The target is a putative bacterial pterin-4-alpha-carbinolamine dehydratase. Its binding site comprises a helical face, an adjacent β-strand and the surrounding loops.

Target sequence: MPRLDEQRIAELLAGLEGWQRQGDAIVKEFRCGDFSGSVRFVARVAEVADQLNHHPDVEISWDRVRLSLTTHSQGGLTERDFELARRIDELAAE

Starting minibinder, 67 residues: GIEIRKYIYETKYKKNGKIKYSPVEITIEKDKDKDKDKDKGKKIIIKYFDGNIPLLEVLDFVLSLLQ

In silico complex, binder last:
Amino acid sequence: MPRLDEQRIAELLAGLEGWQRQGDAIVKEFRCGDFSGSVRFVARVAEVADQLNHHPDVEISWDRVRLSLTTHSQGGLTERDFELARRIDELAAE
Amino acid sequence: GIEIRKYIYETKYKKNGKIKYSPVEITIEKDKDKDKDKDKGKKIIIKYFDGNIPLLEVLDFVLSLLQ
């Protein structure tokens, strides 16, 4: 999966809500109520990430989960990062 | 201050007999000055390097470290 150019990244990012570009990654924070909520959310994300075989970097701070998506082998963002982002947003909306 | 512990997690199972390793880096930070609630002062960071270890397995390991 090749690294995306800047125009494609801008198009894909414009179709998302709340994801922000940080260097070679896109990042979003989710509020999960408490630590148990954060763990449950990460477990749901994990099921999707494991199915796609593409995993976020995860930060859990009590009731907050920050997810960072990038493709390290490509040195930047790929279509797989944006697919994962859309699936994560679908989980959060449920 | 902040107490930091770092772990390198490798899966317990081999896949397809290949020798390729895909470790996951886990960092647990405790901010002793932030809050009175011990859970609120903890930050857990899980970093993948394009690895294929199931995140559910990594999460289970992380939770075992918090007990």

All structures and binding outcomes are computational estimates, and none has been measured.

In the starting model, binder strand 3 pairs with the target strand through backbone hydrogen bonds from Ile44 and Ile46 to target Ile60 and Val58. Binder Leu55, Leu56, Leu59, Leu63 and Leu66 line the target's helical face, while the loop carrying binder Tyr48 meets target His55 and His72. Each candidate derives from, and is compared with, the incumbent, the best design so far.

## Candidate 1: K42I

The K42I variant's predicted affinity rises above that of the starting design. On binder strand 3, both lysine and isoleucine only graze target Ile60, Ser61 and Trp62, although binder Leu55 gains packing against target Pro56. The β-branched isoleucine may stabilize the strand. This candidate becomes the incumbent.

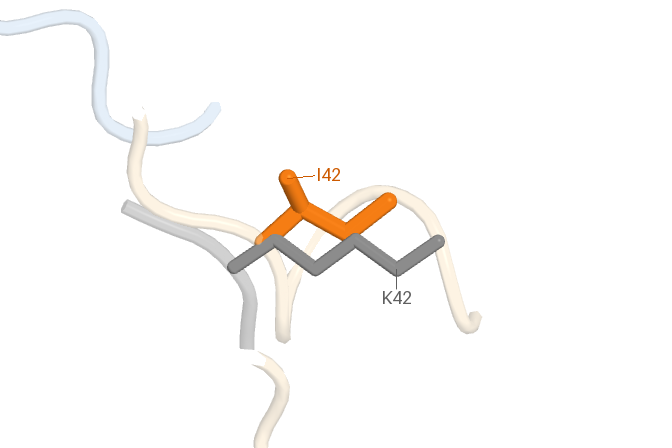
K42I, with the old side chain gray and the new one orange; target residues, blue in close-ups, are too distant to appear here. Dashes in these pictures mark polar contacts in a single prediction; only those that persist from model to model count as bonds in the text.

## Candidate 2: P54K

P54K rates as a loss for predicted binding. The loop proline lightly contacts target Asp50 and His55, whereas lysine rests against that aspartate. Binder Asp50 meanwhile loses its hydrogen bond to the target His72 backbone, so removing proline may disturb the loop. The incumbent stands.

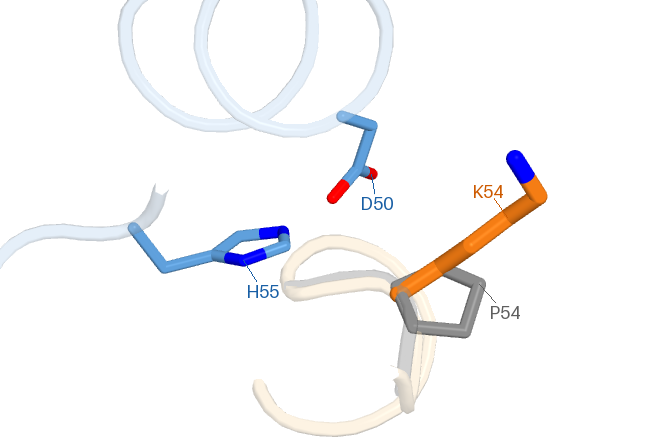
P54K beside target Asp50 and His55.

## Candidate 3: D39N

The binder receives D39N, and the computed outcome is essentially no change. Aspartate and asparagine both lie against target Phe35 and Trp62, suggesting that this loop contact does not require a charge. The substitution is not retained.

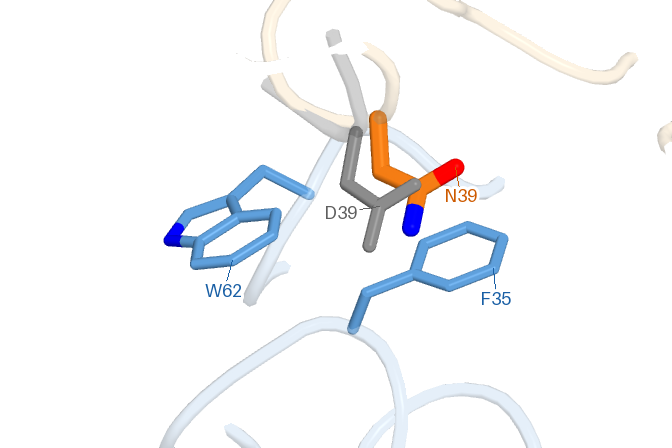
D39N beside target Phe35 and Trp62.

## Candidate 4: K40M, L55Q, L63I, L66M

The variant with K40M, L55Q, L63I and L66M, set against the incumbent, is predicted to be a far weaker binder. Met40 preserves contact with target Trp62, but Gln55 trades target Pro56 for His55, Ile63 withdraws to the edge of target Val39, and Met66 loses target Phe35. Erosion of the helix's hydrophobic face is a plausible cause, though no substitution is isolated. All are discarded.

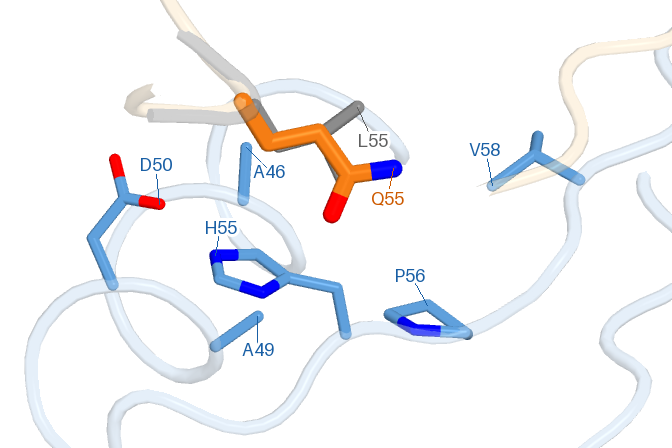
L55Q among target Ala46, Asp50, His55 and Pro56.

## Candidate 5: K40F, I44Y

Following K40F and I44Y, the binder is expected to bind more weakly. Phe40 still meets target Trp62, and Tyr44 keeps both the strand pairing and the packing against target Phe35 and Ile60. These local contacts do not explain the decline, although binder Asp50 again loses its bond to target His72. Neither substitution is kept.

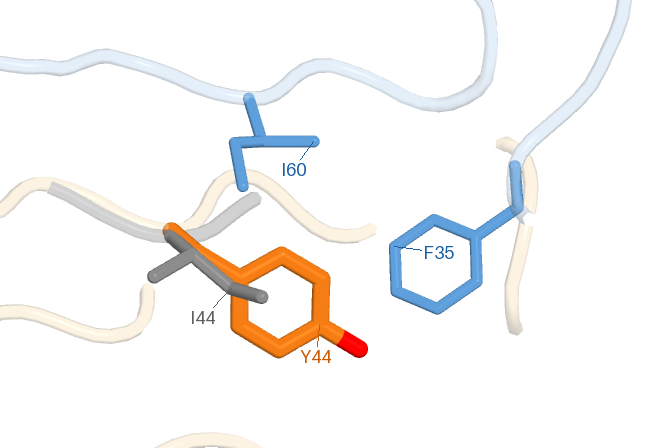
I44Y beside target Phe35 and Ile60.

## Candidate 6: K40L, I46K, D50H, L56I

Introducing K40L, I46K, D50H and L56I sharply lowers predicted binding. The original residues engage target Trp62, Val58, the His72 region and the helical face, respectively. The variant cannot be placed reliably on the target, so its contacts and the source of the loss are unknown. It is rejected.

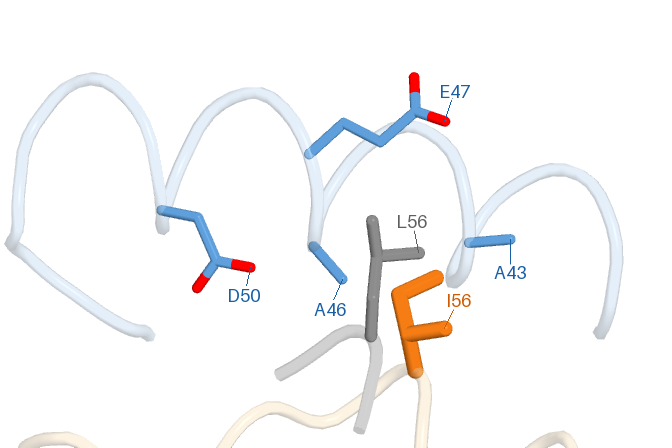
L56I with target Ala43, Ala46, Glu47 and Asp50.

## Candidate 7: N52L, L56F

With N52L and L56F, modelled affinity falls below the incumbent's. Binder position 52 still skims target Asn53, and Phe56 keeps leucine's contacts with target Ala43, Ala46, Glu47 and Asp50. Binder Leu55 loses target Pro56, perhaps because the neighboring ring shifts the helix. The pair is dropped.

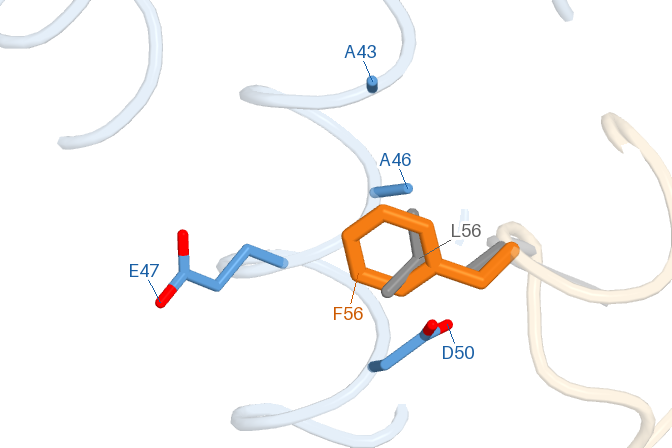
L56F against target Ala43, Ala46, Glu47 and Asp50.

## Candidate 8: D60N

D60N rates as neutral for predicted binding. Neither residue at this binder helix position contacts the target consistently, which fits the result. Asp60 stays.

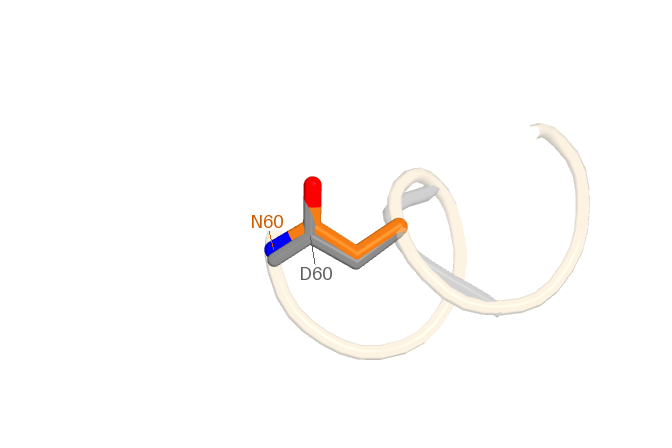
D60N, with no target residue near enough to show.

## Candidate 9: I4K, E10K, T11Y, F49Y

The binder receives I4K, E10K, T11Y and F49Y, and computed binding declines. The strand 1 positions remain off the interface, and Tyr49, like phenylalanine, only brushes target His72. Binder Asp50 loses contact with target His72 and its bond to the target Ser73 backbone, which may contribute. The incumbent is unchanged.

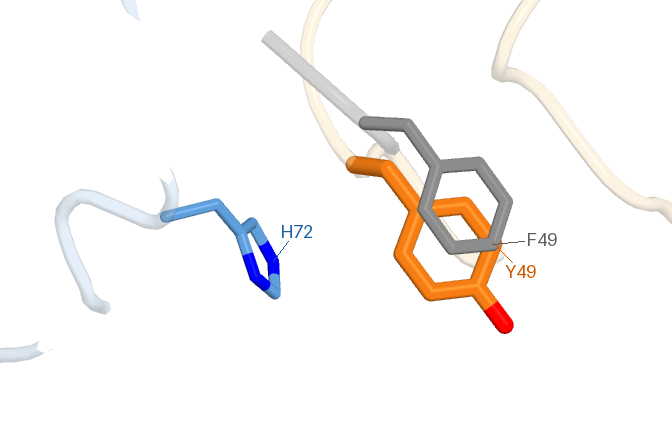
F49Y near target His72.

## Candidate 10: E10K, G51D, P54K, E57D

The variant with E10K, G51D, P54K and E57D, set against the incumbent, is a stronger binder in the prediction. Where Gly51 hardly reaches target His55, Asp51 fits against target Asn53 and His54 and hydrogen-bonds to His54 and His55, including the latter's backbone. Binder Lys54 meets target Asp50, while binder positions 10 and 57 stay clear.

The new polar network plausibly outweighs the bonds that binder Asp50 loses to target His72 and Ser73, particularly as P54K alone is unfavorable. All four substitutions pass into the new incumbent.

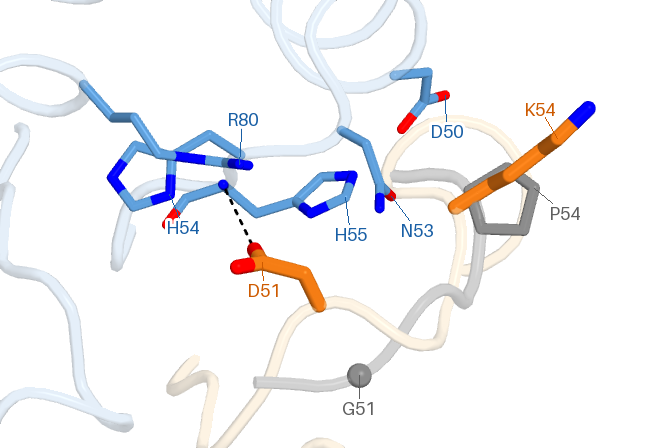
G51D and P54K with target Asp50, Asn53, His54, His55 and Arg80.

## Candidate 11: D51G

Following D51G, the binder is predicted to bind far more weakly. Glycine gives up the hydrogen bonds to target His54 and His55, leaving only glancing contact with Asn53 and His55. This reversion isolates binder Asp51 and supports the inference that its carboxylate anchors the loop by accepting hydrogen bonds. Asp51 is retained.

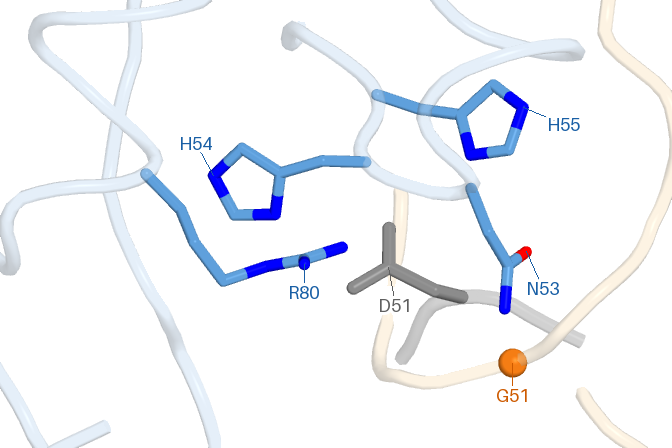
D51G beside target Asn53, His54, His55 and Arg80.

## Candidate 12: I19E, D39N

Introducing I19E and D39N leaves modelled binding about the same. Binder position 19 remains outside the interface, and Asn39 preserves packing with target Phe35 and Trp62. Binder Asp37 also reaches that tryptophan, without evident benefit. Neither substitution is adopted.

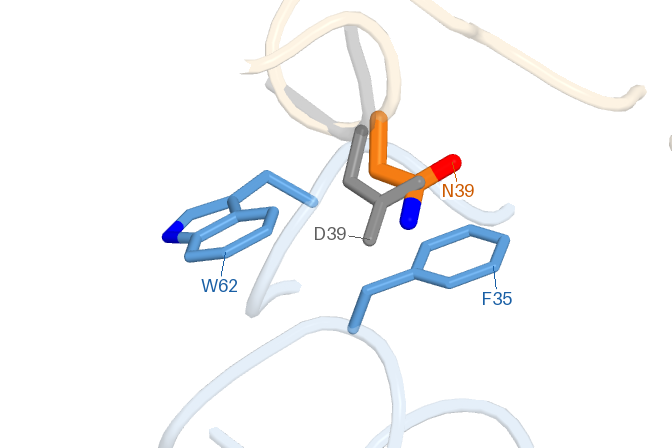
D39N with target Phe35 and Trp62.

## Candidate 13: K10I, K14D, F49P, D51G

With K10I, K14D, F49P and D51G, predicted affinity sinks below the incumbent's. Binder positions 10 and 14 form no lasting contacts, and position 49 still grazes target His72. Gly51 forfeits the histidine bonds, and binder Ile46 and Lys47 lose packing on the target strand. Removal of Asp51 probably contributes, despite renewed bonds from binder Asp50 to target Ser73. The set is discarded.

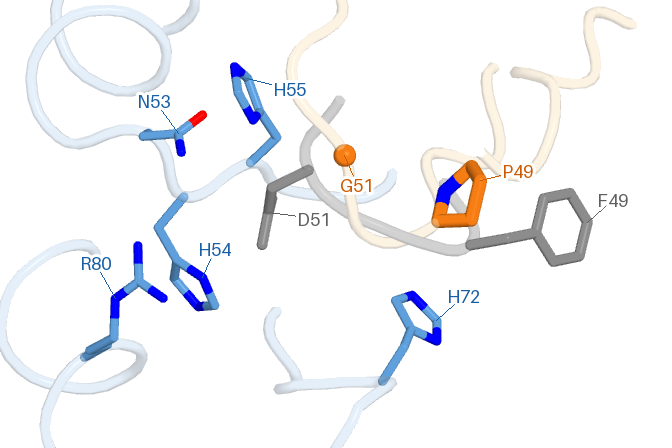
D51G and F49P with target Asn53, His54, His55, His72 and Arg80.

## Candidate 14: D39N

D39N, now alone on the current incumbent, is again neutral for computed binding. Packing against target Phe35 and Trp62 persists, consistent with the similar shapes of the two side chains. Binder Asp39 remains.

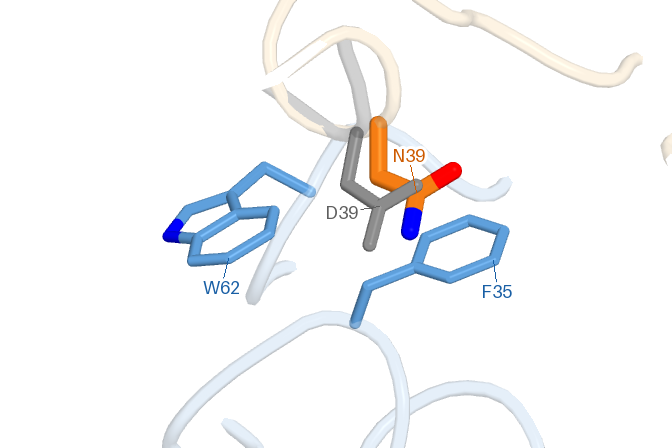
D39N next to target Phe35 and Trp62.

## Candidate 15: F49L, D50L, D51L, K54I

The binder receives F49L, D50L, D51L and K54I, and the predicted outcome is a steep decline. Leu49 loses a faint contact with target His72, Leu51 abandons the histidine network, and Ile54 leaves target Asp50. The loop instead bonds to target Ser73 through Leu50, and to target His55 through Asn52 and Ile54. Aliphatic side chains appear poorly matched to this polar patch, and none is kept.

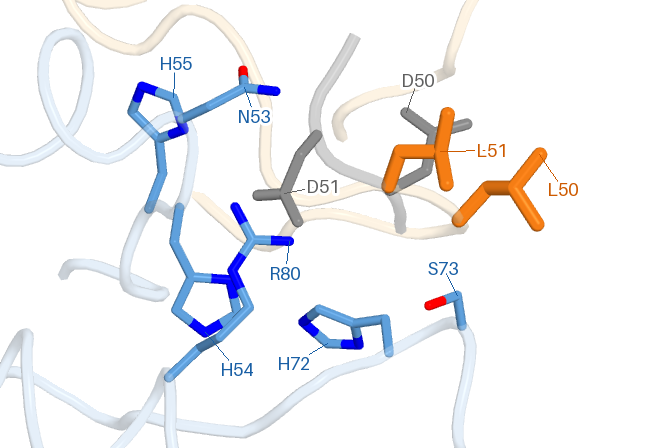
D51L and D50L with target Asn53, His54, His55, His72, Ser73 and Arg80.

## Candidate 16: P23K, D35E

The variant with P23K and D35E, set against the incumbent, is expected to be a stronger binder. Neither position engages the target steadily before or after, so the contacts offer no explanation. Replacing proline may regularize binder strand 2, but the two effects are not separated. Both substitutions are carried forward.

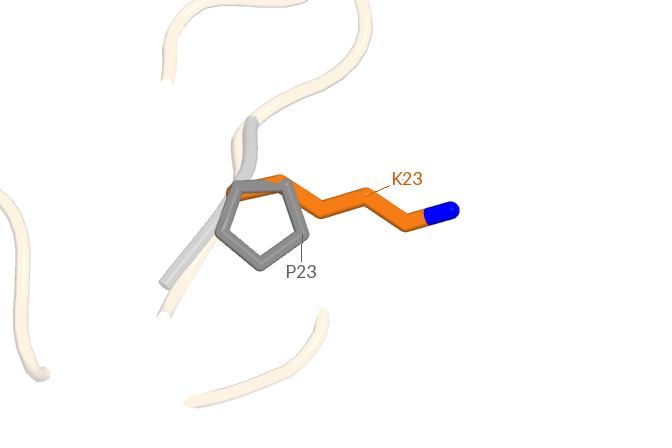
P23K, with no target residue close enough to appear.

## Candidate 17: Y48L

Following Y48L, the binder is modelled as binding far more weakly. Leucine still touches target His55 but lacks the bonds that the Tyr48 backbone makes to target Asp57 and His72. Binder Asp51 loses target His54 while gaining a salt bridge to target Arg80. The aromatic side chain may hold the loop in position, and Tyr48 is retained.

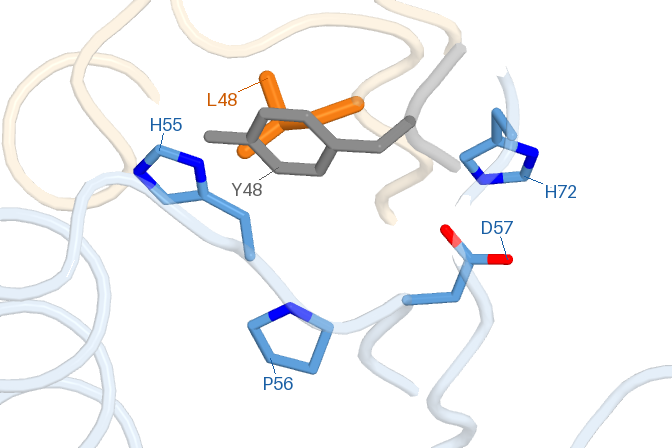
Y48L among target His55, Pro56, Asp57 and His72.

## Candidate 18: E35D, I42P, D51G, I53V

Introducing E35D, I42P, D51G and I53V greatly lowers predicted binding. Binder position 35 stays off the interface and positions 42 and 53 remain peripheral, while Gly51 again loses the bonds to target His54 and His55. That loss could suffice, although proline may also distort strand 3. The candidate is rejected.

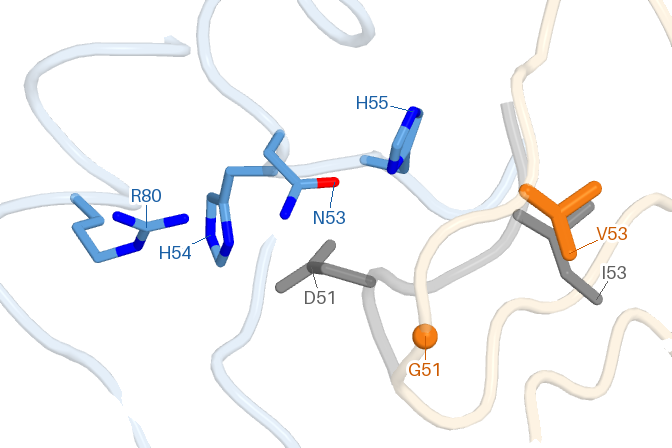
D51G and I53V with target Asn53, His54, His55 and Arg80.

## Final design and target preferences

Candidate 16 is the best design overall, with predicted binding far above the start. It carries E10K, P23K, D35E, K42I, G51D, P54K and E57D, and its interface is modelled with confidence.

Final sequence: GIEIRKYIYKTKYKKNGKIKYSKVEITIEKDKDKEKDKDKGIKIIIKYFDDNIKLLDVLDFVLSLLQ

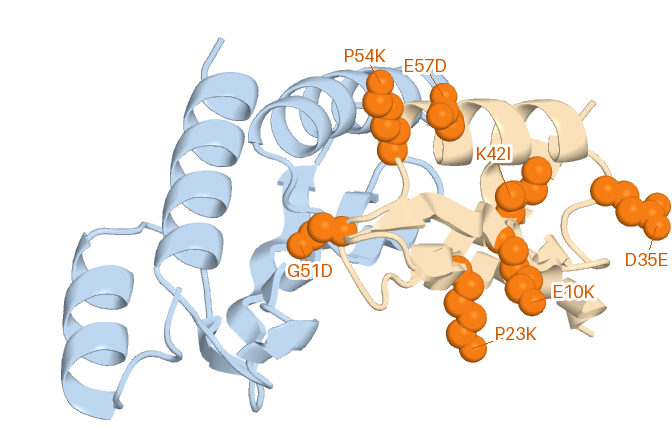
The final complex, with the target pale blue, the binder pale orange and side chains that differ from the start as orange spheres.

The predictions favor a binder that pairs with the target strand through Ile44 and Ile46, with Lys43 and Lys47 facing target Glu59 and Asp57, and isoleucine rather than lysine at position 42. Leucines at binder positions 55, 56, 59, 63 and 66 cover the target helix. Candidates that replace some of these leucines or enlarge Ile44 fare worse, although each carries several substitutions. Binder positions 39 and 60 accept either aspartate or asparagine.

The clearest preferences lie opposite the target's histidine-bearing loop: tyrosine at binder position 48 to pack against target His55, and a short hydrogen-bond acceptor, aspartate, at position 51 to engage target His54 and His55. The predictions disfavor exchanging that tyrosine for leucine, removing the carboxylate, or making the surrounding binder loop broadly hydrophobic.